Side chain choices in a minibinder for a DUF982 domain-containing protein

Target, a DUF982 domain-containing protein or one domain of it: MIELVIAACLATGECRESRLTYDANDVSLMTCIVAGQAEIARWQQQHPAWQVKRWHCDIARQYGEVL

Starting binder, 94 residues: MSDEEIKKYFEEIREISVDLIDKLSADPGADKEKEVEKAKKKLEKKFEELKKELEEAIEKTGDPKLKMILMMLPEAKAGLLLFVGQILEKYKNN

Modelled complex:
Amino acid sequence: MIELVIAACLATGECRESRLTYDANDVSLMTCIVAGQAEIARWQQQHPAWQVKRWHCDIARQYGEVL
Amino acid sequence: MSDEEIKKYFEEIREISVDLIDKLSADPGADKEKEVEKAKKKLEKKFEELKKELEEAIEKTGDPKLKMILMMLPEAKAGLLLFVGQILEKYKNN
């Protein structure tokens, strides 16, 4: 799995991480890196109380990974 | 152009935005419109540099992966500039 990790905070100072997960057969790590620039703007519009502070793409460990 | 070179461009692009957010968060007295304008100009320059590098690499290799990345750049750029504008709106109210 590929994930876009978004770290965002409320005006009160409370922060959290949100993870958008993509099927690695459909989205490569490079595609996440490029498309993520637009995706964080979309995420920010959908969560007006939060302010995005940082983001990155990563390879998420899938359930049942063997060895 | 290698995947590592492309990733480095996007790391630098991200850091421009992150630096802007950190500066506006830390300094309520900052001239927010100037800081956002500076960040937008840095982002535009970085996207233009990346576009030129991709175009040159595509001319040499015809690599369809690089063509796909080049096709994605306008949306990525527009999205990030919109995001930077959203930062301005949030921090104007202090």
């Amino acid at each position: 799995m590929i994930e876009l990790v978004i770290a965002a905070c409320l005006a009160t100072g409370e922060c959290r991480e949100s993870r958008l997960t993509y099927d690695a057969n459909d989205v490569s790590l490079m595609t996440c890196i490029v498309a993520g620039q637009a995706e964080i703007a979309r995420w920010q519009q959908q969560h007006p109380a939060w302010q995005v502070k940082r983001w990155h793409c990563d390879i998420a460990r899938q359930y049942g990974e063997v060895l | 152009m290698s995947d590592e070179e492309i990733k480095k461009y996007f790391e630098e692009i991200r850091e421009i935005s992150v630096d802007l957010i950190d500066k506006l968060s830390a300094d309520p007295g900052a001239d927010k419109e100037k800081e956002v304008e500076k960040a937008k100009k840095k982002l535009e320059k970085k996207f233009e540099e990346l576009k030129k590098e991709l175009e040159e690499a595509i001319e040499k290799t015809g690599d369809p992966k690089l063509k796909m990345i080049l096709m994605m750049l306008p949306e990525a750029k527009a999205g990030l500039l919109l995001f930077v504008g959203q930062i301005l709106e949030k921090y104007k109210n202090n």

The site combines a helical stretch of the target, from L29 to Q45, with a loop and the strand from Q51 to H56. The binder meets it with helices 1 and 3. All structures and binding effects here are inferred by computation, and none is measured. Each variant makes one substitution in the template, meaning the best binder design so far, and is compared with it.

Would K to Q at position 90 make a stronger or a weaker candidate for binding?

Prediction: Neither; it seems equivalent. On helix 3, lysine hydrogen bonds to the backbone of target P48 and W50 and rests against Q51. Glutamine gives up only the W50 bond, which appears dispensable. The template keeps K90.

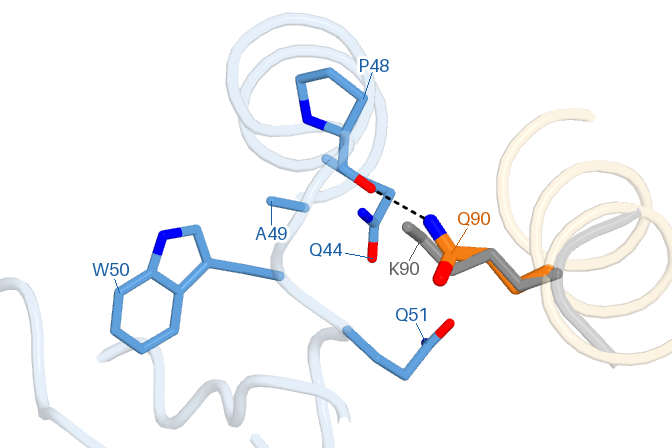
K to Q at position 90 near target P48, W50 and Q51, with the old side chain gray, the new one orange and target residues blue. Each close-up shows one of several predicted models, with close polar atoms joined by dashes; a bond that most other predictions lack is treated as absent in the text.

Does the variant with I to T at position 87 gain or lose affinity?

Prediction: It gains affinity. Isoleucine, on helix 3, only grazes target Q51, whereas threonine packs against it and forms a hydrogen bond. A small side chain with a hydroxyl probably suits this amide better than a purely nonpolar one. T87 enters the template.

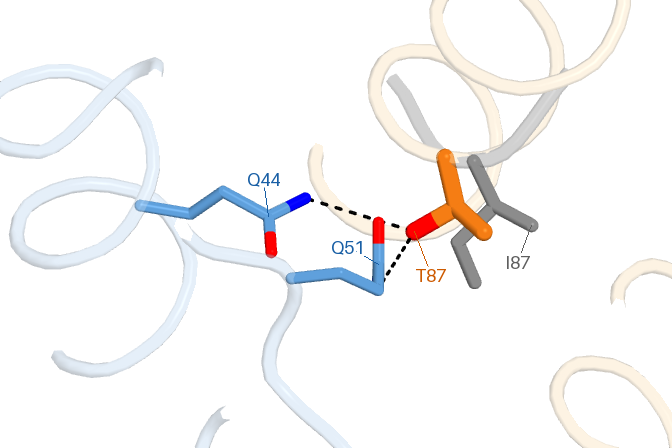
I to T at position 87, with target Q44 and Q51.

What is the likely effect of F to L at position 10?

Prediction: Likely a loss in binding. From helix 1, phenylalanine covers target I33, V34 and Q37. Leucine still meets the hydrophobic pair but misses Q37, suggesting that the ring's reach matters. F10 stays.

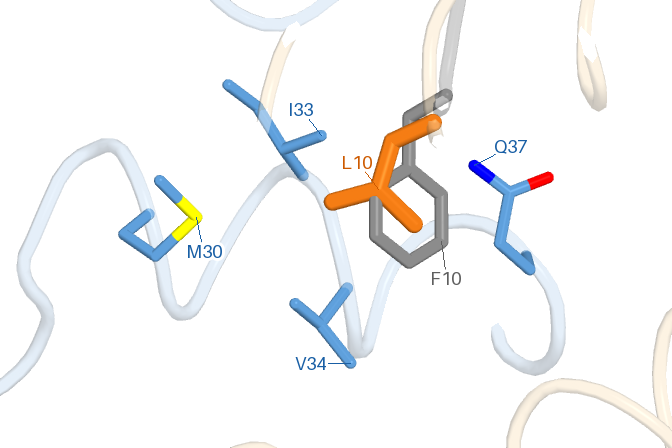
F to L at position 10, with target I33, V34 and Q37.

Would E to D at position 75 hurt the binder's grip?

Prediction: No, binding should hold steady. Either acid at this helix 3 position only brushes target A38, so shortening the side chain seems to sacrifice little. The template is unchanged.

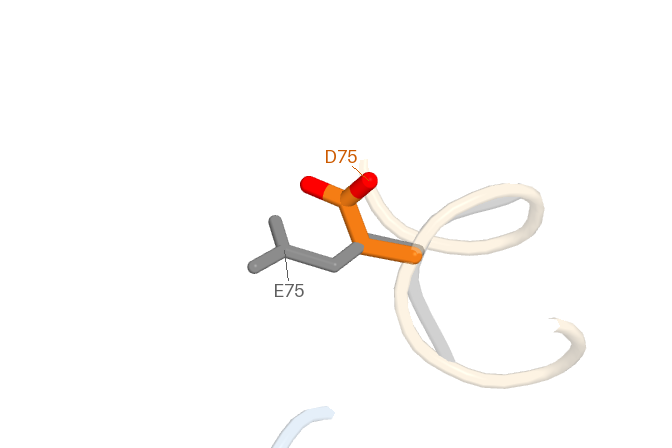
E to D at position 75, with no target residue close enough to draw.

Is the variant with I to V at position 6 a stronger or a weaker candidate?

Prediction: Neither, it seems. Both branched side chains lie against target M30 from helix 1, and valine apparently does the job with one carbon fewer. The template retains I6.

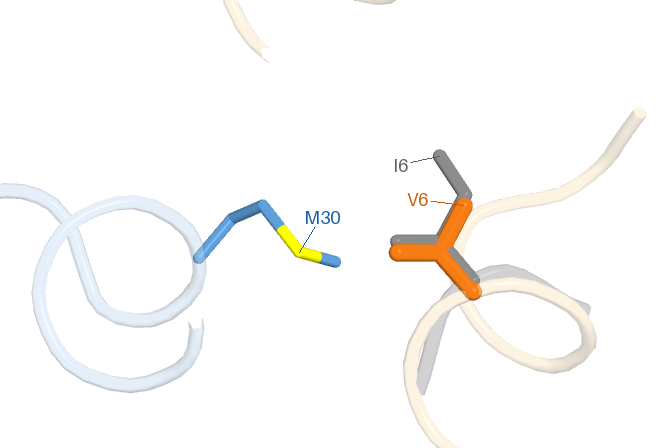
I to V at position 6, beside target M30.

Does V to A at position 18 raise or lower affinity?

Prediction: It lowers affinity. Like valine, alanine touches target R54 from helix 1, so the local contacts alone do not explain the drop. Elsewhere, binder T87 and K90 lose packing against target Q51 and Q44, respectively, which may reflect a looser fit around the smaller residue. V18 stays.

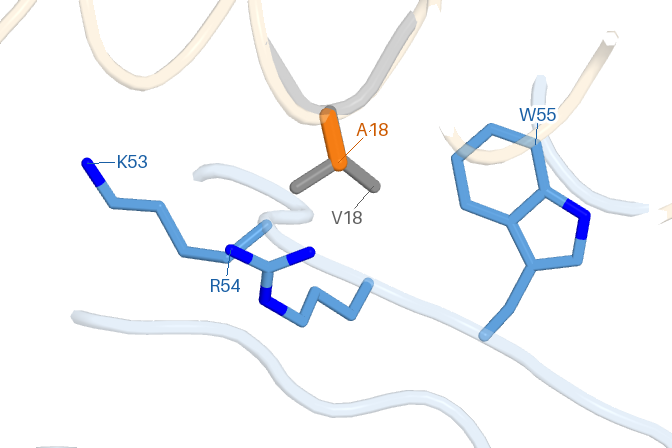
V to A at position 18, with target K53, R54 and W55.

What is I to Q at position 21 likely to do?

Prediction: Likely no real change. Glutamine preserves this helix 1 position's packing against target K53 and adds a hydrogen bond to the V52 backbone. Nearby, target R54 gains a salt bridge with binder E15 but also lies close to the like charge of binder R14. These effects may offset one another, and the template keeps I21.

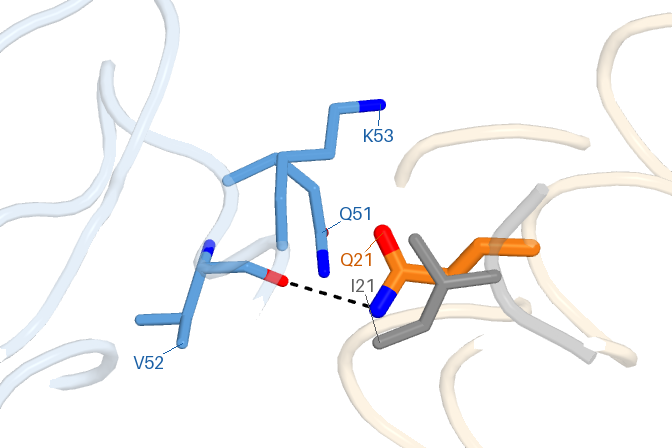
I to Q at position 21, with target Q51, V52 and K53.

Would F to N at position 83 hurt the binder's hold on the target?

Prediction: Yes, it would weaken binding greatly. Phenylalanine reaches from helix 3 to target I40, A41, Q44, V52 and W55, bridging helix and strand. Asparagine retains only A41, while binder S17 and L80 lose target W55 and binder T87 loses its hydrogen bond. A short polar amide seems a poor filling for this largely hydrophobic pocket. F83 stays.

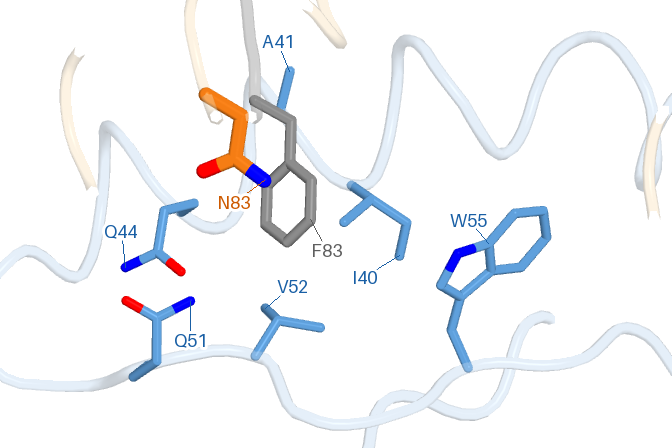
F to N at position 83, with target I40, A41, Q44, V52 and W55.

Would G to D at position 79 give a stronger or a weaker candidate?

Prediction: Weaker, it seems. Glycine on helix 3 lies just within reach of target Q37, A38 and A41. Aspartate presses against Q37 and A38, but binder F10 and A76 lose target Q37, and binder M72 loses target T31. The added bulk and charge may disturb the fit between the helices. G79 stays.

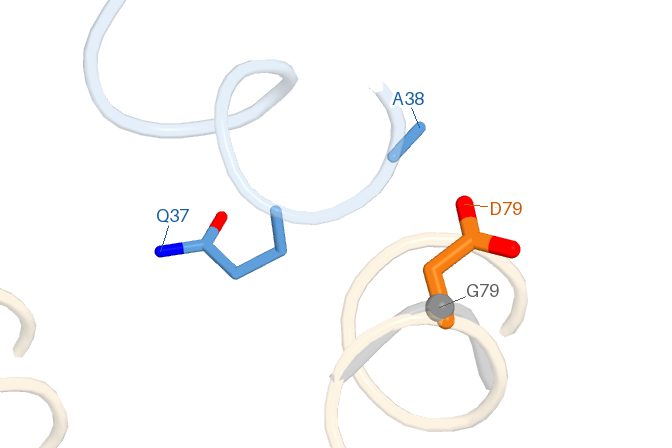
G to D at position 79, with target Q37 and A38.

Is affinity gained or lost with A to E at position 76?

Prediction: It is lost, by a wide margin. Alanine on helix 3 nestles against target V34 and Q37. The variant cannot be placed reliably on the target, so its contacts are unknown, but a long charged side chain plausibly does not fit where a methyl group does. The template keeps A76.

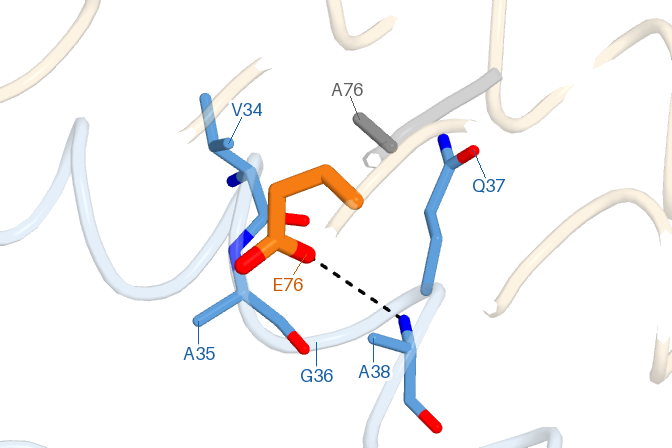
A to E at position 76, with target V34, Q37 and A38.

What effect is expected from S to D at position 25?

Prediction: Likely a gain in binding. In the template, this helix 1 serine hardly reaches target K53. Aspartate forms a salt bridge with that lysine, and the pairing of opposite charges probably explains the benefit. D25 joins T87 in the template.

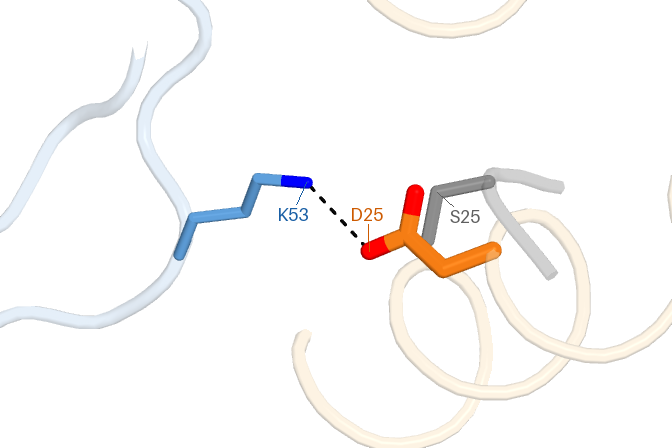
S to D at position 25, beside target K53.

Would K to F at position 90 loosen the binder's grip?

Prediction: No, it would improve it. Phenylalanine gives up lysine's hydrogen bonds to the target loop and its packing against Q44, but keeps Q51 and reaches target A11. Binder N94 also meets A11, and binder L80 gains a backbone hydrogen bond with target Q37. Since glutamine makes no difference here, the ring's broad nonpolar surface may be what helps. F90 is carried forward.

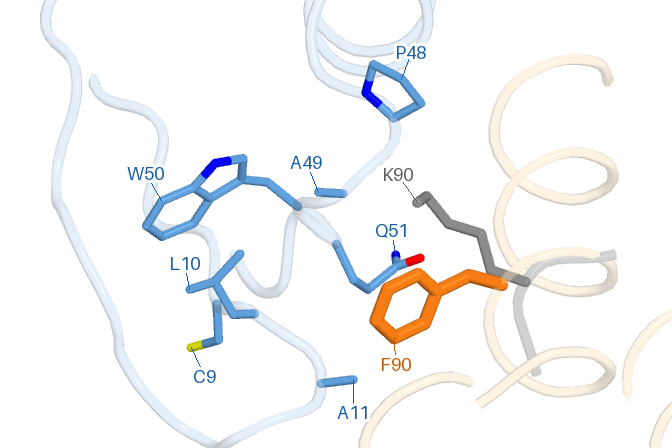
K to F at position 90, with target A11, P48, W50 and Q51.

Does T to I at position 87 make this template a stronger or a weaker candidate?

Prediction: Weaker, it seems. Restoring isoleucine removes the hydrogen bond to target Q51 and leaves only a glancing contact. The preference for threonine thus persists alongside D25 and F90, which supports a role for its hydroxyl. T87 stays.

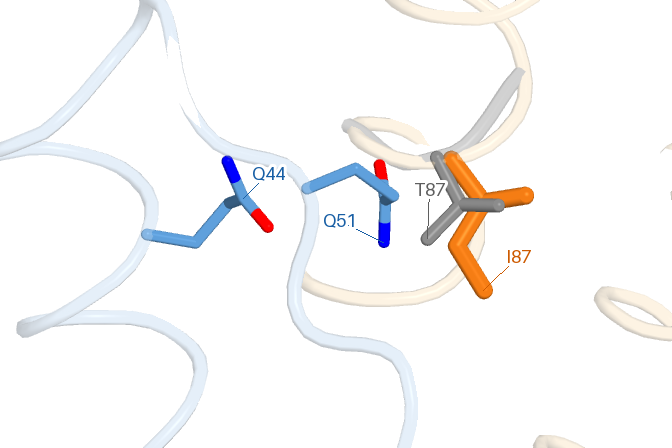
T to I at position 87, with target Q44 and Q51.

Does the variant with K to M at position 7 gain or lose affinity?

Prediction: Neither; affinity is conserved. Both side chains extend from helix 1 across target M30 and I33, suggesting that lysine contributes through its carbon chain more than its charge. The backbone bond between binder L80 and target Q37 disappears at no evident cost. The template retains K7.

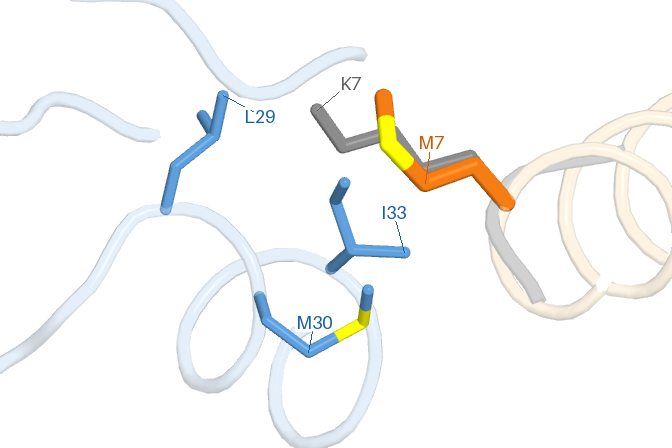
K to M at position 7, with target L29, M30 and I33.

What is the likely effect of R to G at position 14?

Prediction: Likely no real change. Arginine on helix 1 lies against target W55 and hydrogen bonds to its backbone, while glycine scarcely touches it. The contacts do not explain why this loss is tolerated. The template keeps R14.

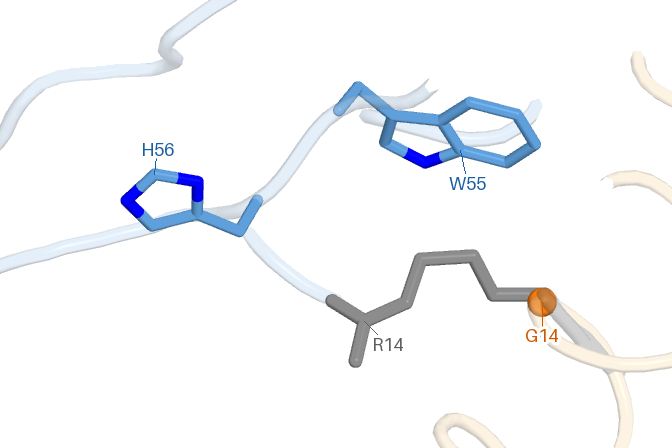
R to G at position 14, with target W55 and H56.

Would M to V at position 72 hurt binding?

Prediction: Yes, it would weaken it. Methionine stretches from helix 3 over target T31, V34 and A35. Valine only skims V34, and binder A76 also loses its packing there. The short branched side chain probably lacks the reach for this patch. M72 stays.

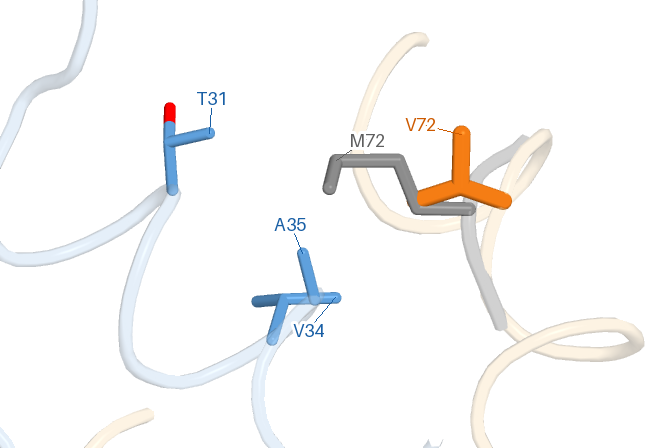
M to V at position 72, with target T31, V34 and A35.

Would D to K at position 3 yield a stronger or a weaker candidate?

Prediction: Neither; it seems equivalent. At the start of helix 1, either residue leans on the uncharged target M30, which may be why reversing the charge matters little. The template retains D3.

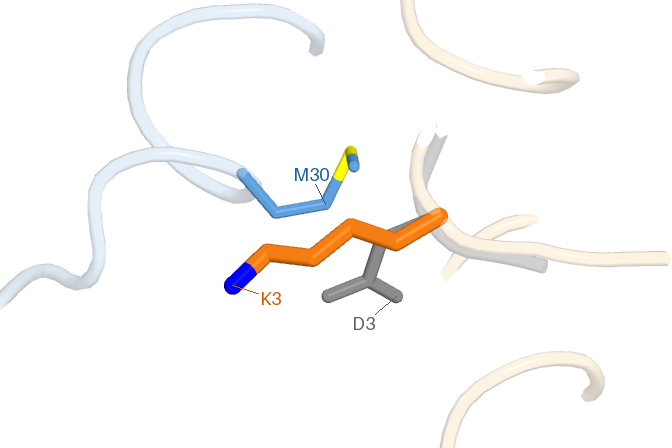
D to K at position 3, beside target M30.

Does F to M at position 83 raise or lower affinity?

Prediction: It lowers affinity. Methionine holds on to target I40, A41 and W55 but misses Q44 and V52. The penalty is milder than with asparagine in the earlier template, suggesting that hydrophobicity helps but that the ring fills the pocket more completely. F83 stays.

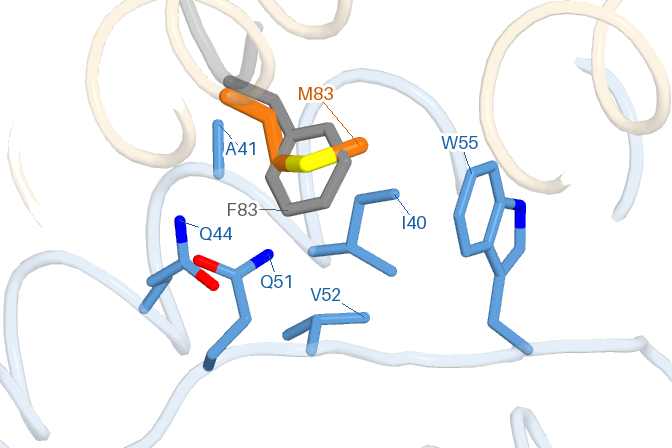
F to M at position 83, with target I40, A41, Q44, V52 and W55.

The best design in the series carries S to D at position 25, I to T at position 87 and K to F at position 90, and is predicted to bind far better than the start.

Its sequence: MSDEEIKKYFEEIREISVDLIDKLDADPGADKEKEVEKAKKKLEKKFEELKKELEEAIEKTGDPKLKMILMMLPEAKAGLLLFVGQTLEFYKNN

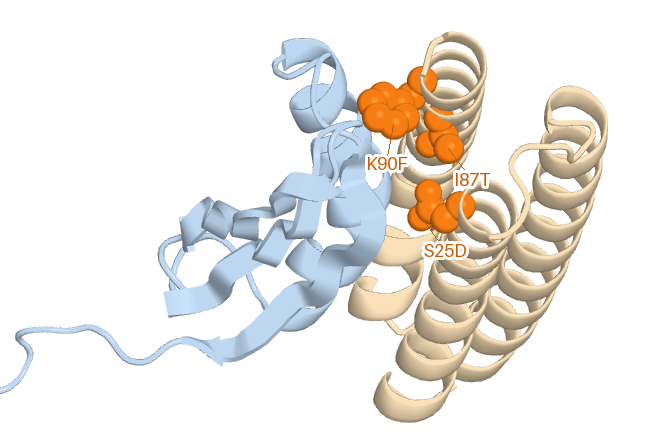
The final complex, with the target pale blue, the binder pale orange and side chains that differ from the start as orange spheres.

For this target, the predictions favor a closely fitted hydrophobic center. Binder position 83 does best with phenylalanine between the target's helix and strand, while binder F10 and M72 supply the breadth and reach to cover the helical face around target V34. Binder A76 and G79 appear to need small, uncharged residues. Along the target strand, the favored binder residues are valine at 18 against target R54, aspartate at 25 opposite target K53, threonine at 87 bonding to target Q51, and phenylalanine at 90 reaching target A11.

Binder positions 3, 6, 7, 14, 21 and 75 tolerate the substitutions tried, with no predicted benefit. The predictions argue against trimming positions 10, 18 or 72, placing aspartate at 79 or giving up the hydroxyl at 87, and most strongly against glutamate at 76 or a small polar residue at 83.